The target was a DUF1292 domain-containing protein from Agathobaculum.

Target sequence: MDLIQHMRRLFAERNPDEMDIRLRVTYQDGTVLTGKYTALVGPLDNEPEIAEIDFYRDDNGALTGAYEDELADVEIME

Starting nanobody, numbered sequentially along the chain: EVQLVESGGGLVQPGGSLRLSCAASGFTFEDYLYSWVRQAPGKGLEWIGRISPRGRALYNPSLESLVTISRDNSKNTLYLQMNSLRAEDTATYYCARTFFSLEDVGDVMDYWGQGTTVTVSS

Predicted structure:
């Protein structure tokens, strides 16, 4: 997916506060994680040049990153 | 108050090594990316590299073999390791807090430290 454009649409539609943004992250393999949004990493700042979204997983507290090519969907929760 | 304080600069001989530190306070350190930027006397700013929250670093290709960026989230500290230093590496080195702005569609360096000076001289 085009993660940056997707996130721009989500934030434009919901206009969430910058604090405590919570995500539901669906992977291409069907895995679903939830967590607290931390950061975006733009495609020009990665190797390979793909975007990444970082979040703290709810299930174990770990800082996790998802690359745009492994994602099926990202949604803002609550 | 957001603070970034660089340290570890000084005089070093050509061929030597130096590790710079950037101590952060006043915000949640692990939520951000960080950049290192340097400015040689009389020159413009030169981007060295950037590190993501998970520790993935990207470097200026011209400096990639000479530098390593790391972060220790438990100590709220960013590091720059420099090796095989040359006279042209003489500069003031800055750390900067970085985030990806959806509005600007790009990285933004919103807070900078005061810098630490490295002099490479025989």
């Amino acid at each position: 997916m085009d993660l940056i454009q997707h996130m721009r649409r989500l934030f434009a539609e919901r206009n969430p506060d910058e604090m405590d943004i919570r995500l539901r992250v669906t992977y291409q393999d069907g895995t679903v994680l939830t967590g607290k949004y931390t950061a975006l990493v733009g495609p020009l700042d990665n190797e390979p040049e793909i975007a990444e979204i970082d979040f703290y997983r709810d299930d174990n507290g770990a800082l996790t990153g998802a690359y745009e090519d492994e994602l099926a969907d990202v949604e803002i929760m609550e | 108050e957001v603070q970034l304080v660089e340290s570890g600069g000084g005089l070093v001989q050509p061929g030597g090594s130096l590790r710079l530190s950037c101590a952060a306070s006043g915000f949640t350190f692990e939520d951000y990316l960080y950049s290192w930027v340097r400015q040689a006397p009389g020159k413009g700013l030169e981007w060295i590299g950037r590190i993501s929250p998970r520790g993935r670093a990207l470097y200026n290709p011209s400096l990639e073999s000479l530098v390593t960026i790391s972060r220790d989230n438990s100590k709220n500290t960013l590091y720059l390791q420099m090796n095989s230093l040359r006279a042209e590496d003489t500069a003031t080195y800055y750390c900067a807090r970085t985030f990806f702005s959806l509005e600007d569609v790009g990285d933004v360096m919103d807070y900078w430290g005061q810098g630490t000076t490295v002099t490479v001289s025989s």

All structures and effects on binding were computational judgments of a modelled interface, not measurements.

The thing to know about the first variant, with threonine in place of Ser52 and lysine in place of Leu58, is that it greatly strengthened the predicted interaction. Both mutations lay in CDR2. Thr52 packed against target Val41, which serine had only grazed. Leucine had rested on target Asp45, whereas lysine also reached Leu44 and Asn46 and hydrogen-bonded to their backbones, plausibly a better match for this acidic loop. Both mutations were carried forward.

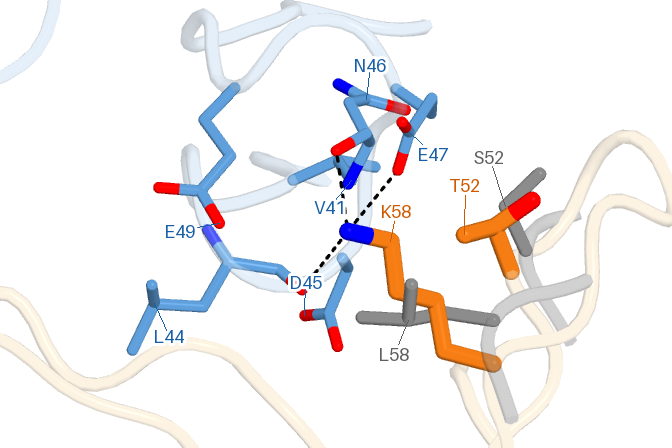
Lysine in place of Leu58 and threonine in place of Ser52 near target Val41, Leu44, Asp45 and Asn46, with old side chains gray, new ones orange and target residues blue. Here and below, any dashes link polar atoms that lie close in one sampled model; the description keeps to bonds found in a majority of the models.

For histidine in place of Arg54 and lysine in place of Arg56, the computed verdict was strongly destabilizing for binding. Both CDR2 arginines had formed salt bridges with target Glu52, and Arg54 another with target Asp54. The variant could not be placed reliably, but a mostly uncharged histidine presumably suited those carboxylates poorly.

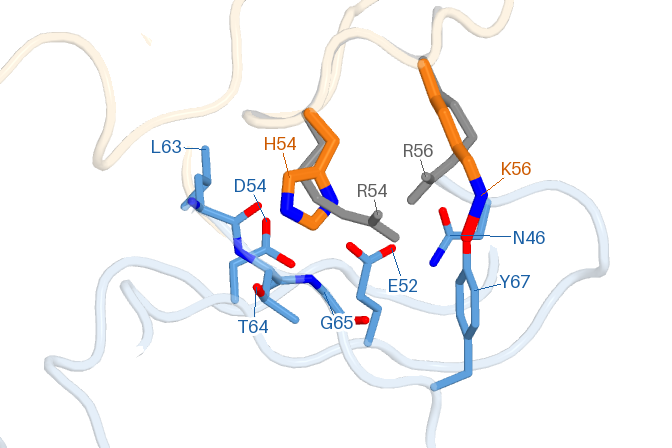
Histidine in place of Arg54 and lysine in place of Arg56, near target Glu52, Asp54 and Tyr67.

In the modelled complex, tryptophan in place of Pro53 with methionine in place of Leu102 sharply reduced affinity. Pro53 had lightly touched the target's strands, while Leu102 in CDR3 had nestled against target Ile4, Met7, Arg8, Phe11 and Leu40. Tryptophan may have been too bulky, though no dependable structure emerged to show it.

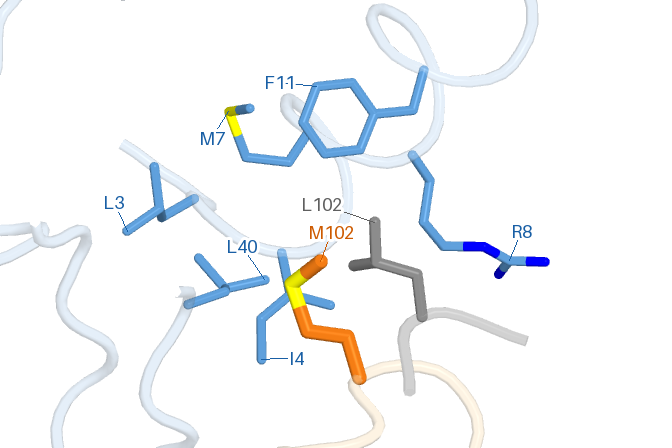
Methionine in place of Leu102, overlaid on the earlier pose beside target Met7, Phe11 and Leu40.

With histidine in place of Arg54, tyrosine in place of Arg56 and asparagine in place of Asp107, the binder was predicted to hold on far more loosely than the best design so far. Its position was uncertain. Losing both arginines probably outweighed any relief from removing a negative charge near target Asp45.

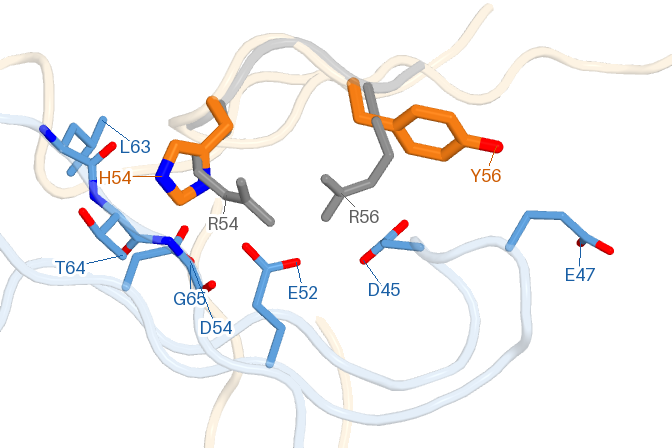
Histidine in place of Arg54 and tyrosine in place of Arg56, near target Glu47, Glu52 and Asp54.

The variant with alanine in place of Lys58 and glutamate in place of Asp107 was expected to bind much less strongly. Alanine gave up lysine's packing and hydrogen bonds along the target loop, and both new residues merely brushed target Leu44.

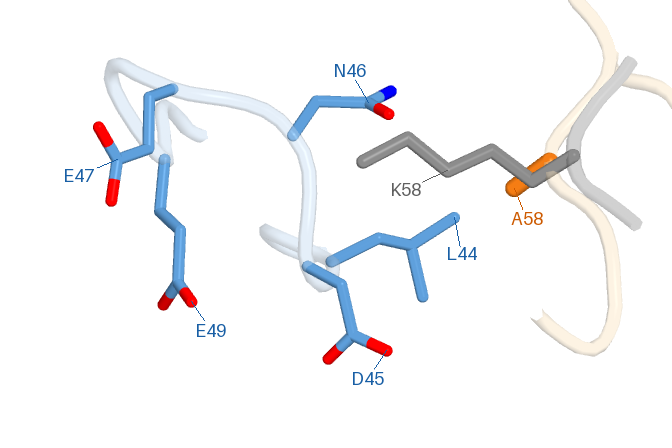
Alanine in place of Lys58, beside target Leu44, Asp45 and Asn46.

With asparagine in place of both Asp31 and Asp107, the prediction was for more avid binding. Residue 31 in CDR1 packed against target Thr38 as before. In CDR3, Asn107 hydrogen-bonded to target Asp45, where two negative charges had faced each other. That seemed the likelier source of the gain, which came despite Lys58 losing its bonds to the target backbone. Both mutations were kept.

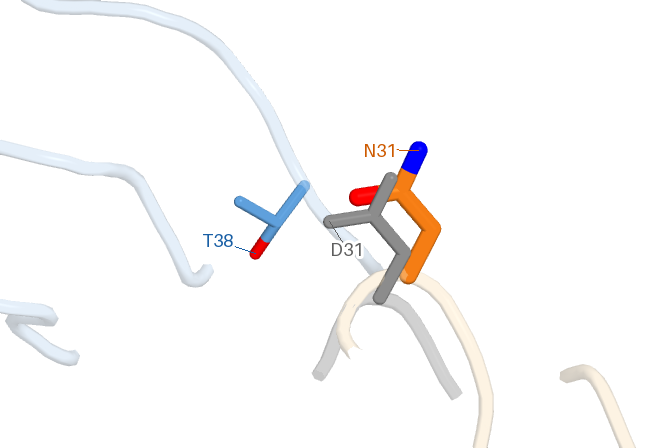
Asparagine in place of Asp31, beside target Thr38.

The main point about valine in place of Arg56 with methionine in place of Leu102 is that the pair greatly weakened the predicted interaction. Valine touched target Asn46 but lost arginine's hydrogen bond to it and the salt bridge to target Glu52. Methionine retained most of leucine's contacts, so suspicion fell mainly on valine.

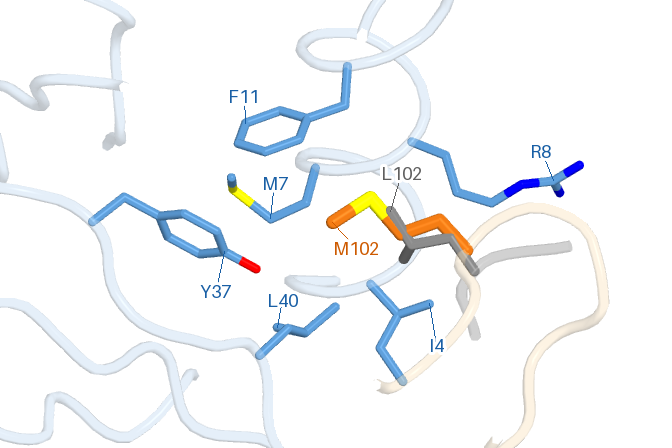
Methionine in place of Leu102, among target Ile4, Met7, Arg8 and Phe11.

Histidine in place of Asn31 and valine in place of Pro53 were together judged destabilizing for modelled binding. Histidine still lay against target Thr38, and valine packed against target Leu63, which proline had only skimmed. These contacts did not explain the decline.

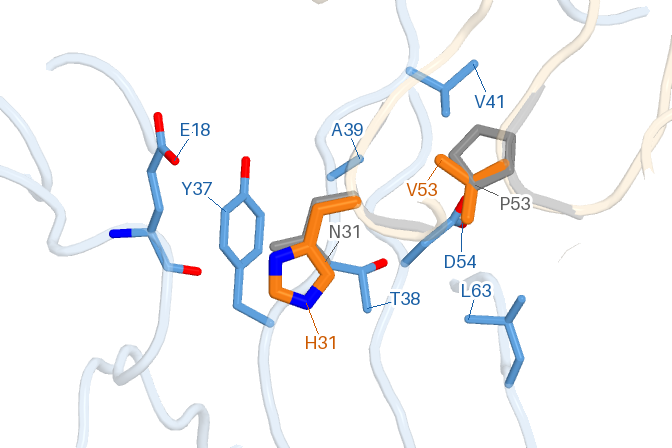
Histidine in place of Asn31 and valine in place of Pro53, near target Thr38 and Leu63.

Serine in place of Glu30, proline in place of Leu33 and methionine in place of Tyr34 amounted to a large reduction in predicted affinity. Residue 30 traded packing for a hydrogen bond with target Tyr56, residue 33 lost its faint contacts, and Asn107 lost its bond to target Asp45. Residue 34 made no lasting contact in either form. Proline or methionine may have disturbed the shape of CDR1.

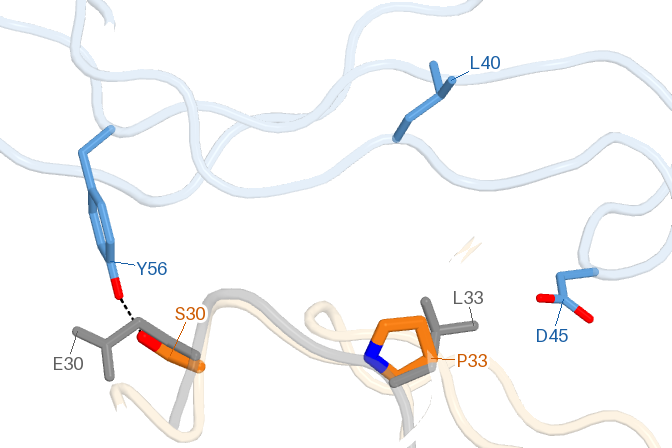
Serine in place of Glu30 and proline in place of Leu33, near target Leu40, Asp45 and Tyr56.

With aspartate in place of Asn31, proline in place of Arg56 and histidine in place of Leu102, the computed grip was far looser than that of the best design so far. No trustworthy arrangement was found. Proline could not replace the salt bridge to target Glu52, and polar histidine probably suited leucine's largely hydrophobic patch poorly.

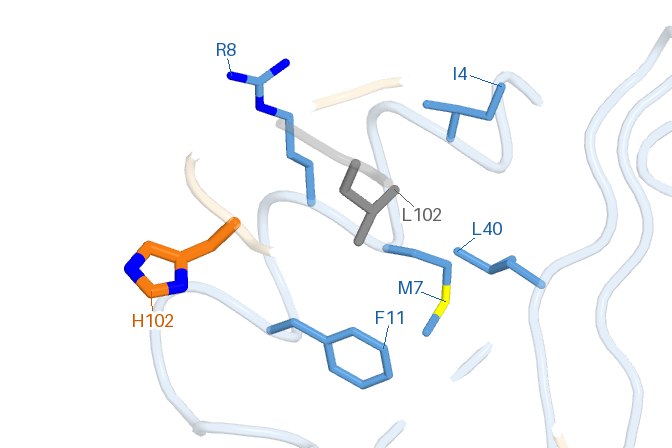
Histidine in place of Leu102, overlaid on the earlier pose beside target Ile4, Met7 and Phe11.

The variant with glutamate in place of both Arg56 and Asn107 was predicted to bind much less strongly. A salt bridge to target Glu52 and a hydrogen bond to target Asp45 each became a close encounter between negative charges, making repulsion the likely cause.

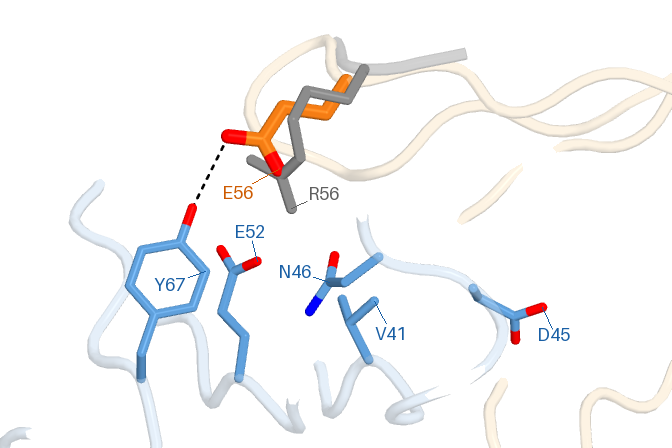
Glutamate in place of Arg56, near target Asn46 and Glu52.

With aspartate in place of Arg56 and leucine in place of Asn107, much less avid binding was expected. The geometry remained unresolved, but aspartate would have brought negative charge toward target Glu52, and leucine's side chain could not hydrogen-bond to target Asp45.

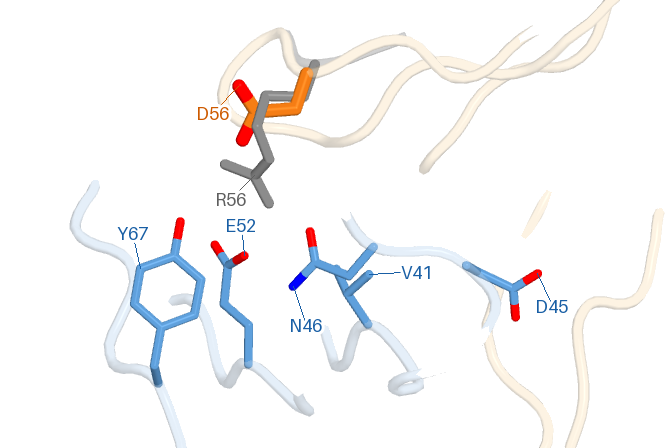
Aspartate in place of Arg56, near target Asp45, Asn46 and Glu52.

The thing to know about serine in place of Glu30, aspartate in place of Asn31 and lysine in place of Thr52 is that together they strengthened the predicted interaction. Lys52 kept the packing against target Val41 and added hydrogen bonds to target Asn46 and Tyr67 and a salt bridge to target Glu52. It apparently took over from Arg56, which released Asn46 and Glu52. Ser30 added a hydrogen bond to target Tyr56, while residue 31 stayed against target Thr38. All three mutations were carried forward.

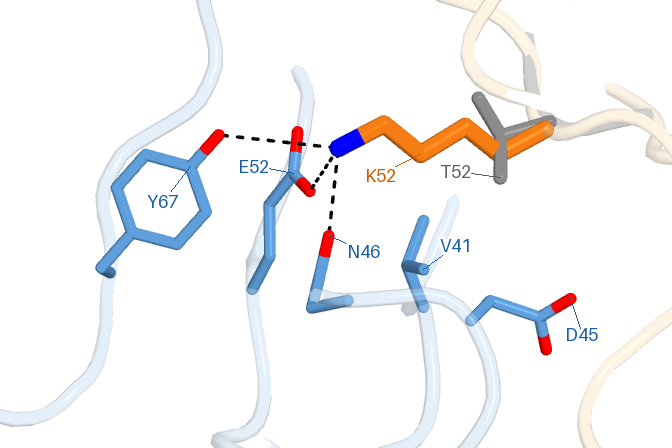
Lysine in place of Thr52, among target Val41, Asn46, Glu52 and Tyr67.

For leucine in place of Asp31 and histidine in place of Arg56, the computed verdict was destabilizing for binding. Leucine preserved the contact with target Thr38, and residue 56 shifted from grazing target Glu47 to grazing Asp45. The contacts offered no clear cause, although losing positive charge near an acidic loop may have mattered.

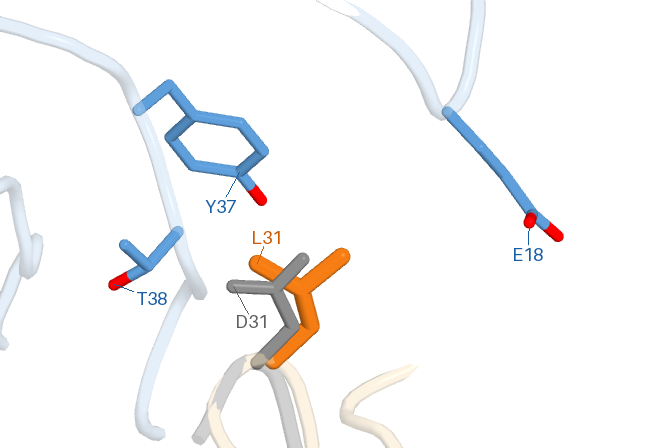
Leucine in place of Asp31, near target Tyr37 and Thr38.

In the modelled complex, tyrosine in place of Arg50, asparagine in place of Arg54 and tyrosine in place of Glu103 lowered affinity steeply. The arginines had formed salt bridges with target Asp45 and Glu52, respectively, whereas Glu103 had scarcely met target Arg8. Loss of the bridges was the natural suspect, but the variant's placement was too uncertain to tell.

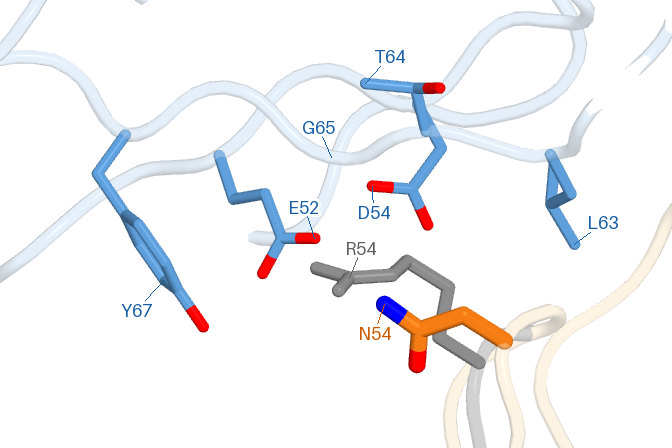
Asparagine in place of Arg54, near target Glu52, Asp54 and Tyr67.

With isoleucine in place of Leu33 and tyrosine in place of Arg54, the binder was predicted to hold on far more loosely than the best design so far. Tyrosine still covered target Leu63, Thr64 and Gly65 and made a backbone hydrogen bond with target Asp54, but arginine's links to target Glu52 and Tyr67 disappeared. This suggested that packing could not substitute for charge, although isoleucine also loosened the contact with target Asp45.

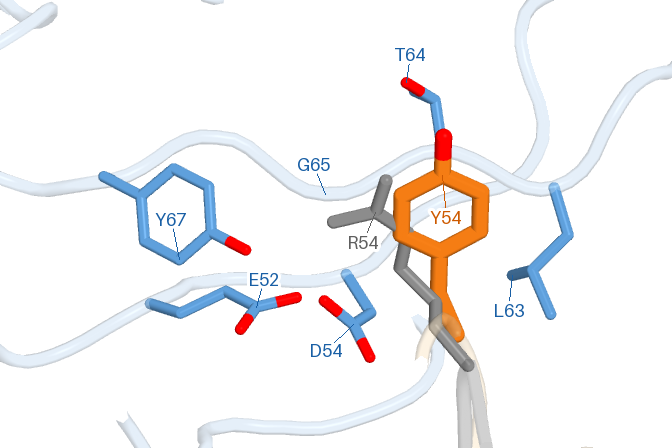
Tyrosine in place of Arg54, near target Glu52, Asp54 and Leu63.

The variant with isoleucine in place of Asp31, tyrosine in place of Arg56 and serine in place of Asn107 was expected to bind less strongly. Isoleucine gained contact with target Tyr56, the new tyrosine lay against target Asn46 and Glu47, and serine kept the bond to target Asp45. The cost may have arisen elsewhere, since Arg54 and Lys58 lost hydrogen bonds to target Tyr67 and Asn46, respectively.

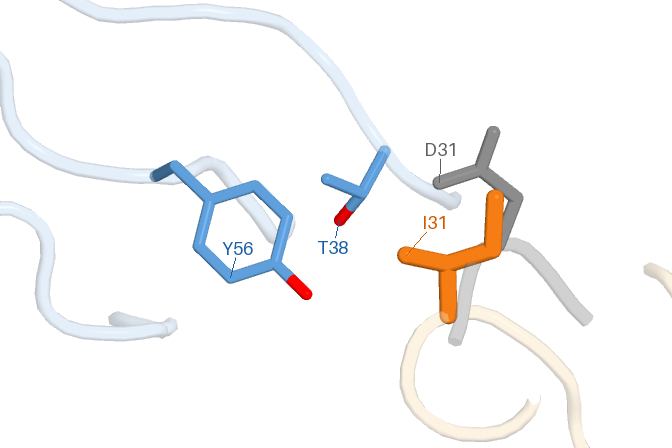
Isoleucine in place of Asp31, near target Thr38 and Tyr56.

The best design overall was the thirteenth variant, whose predicted binding far surpassed that of the starting nanobody. It differed from the start by carrying Ser30, Lys52, Lys58 and Asn107.

Final sequence: EVQLVESGGGLVQPGGSLRLSCAASGFTFSDYLYSWVRQAPGKGLEWIGRIKPRGRAKYNPSLESLVTISRDNSKNTLYLQMNSLRAEDTATYYCARTFFSLEDVGNVMDYWGQGTTVTVSS

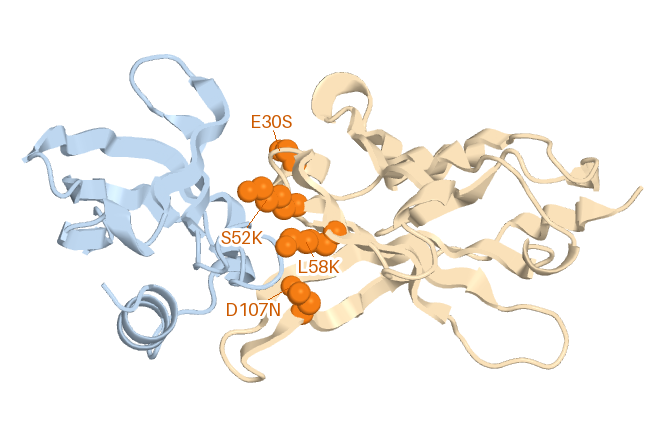
The whole final complex, with the target pale blue, the binder pale orange and the side chains changed from the start as orange spheres.

The predictions favored a positively charged CDR2 facing the target's acidic surface: Arg50 paired with target Asp45, Lys52 and Arg54 with target Glu52, and Lys58 with target Glu47. They also favored a neutral hydrogen-bonding residue at binder position 107, beside target Asp45. Hydrophobic Phe100 and Leu102 covered the patch formed by the target's helix and Leu40, while in CDR1 Leu33 met target Asp45 and the small, polar Ser30 and Asp31 met target Tyr56 and Thr38.

Because mutations always came in groups, individual contributions remained inferences. With that caveat, the predictions argued against replacing Arg54, Arg56 or Leu102, trimming Lys58 to alanine, exchanging Pro53 for bulkier residues, putting proline at binder position 33, or placing acidic side chains at binder positions 56 and 107.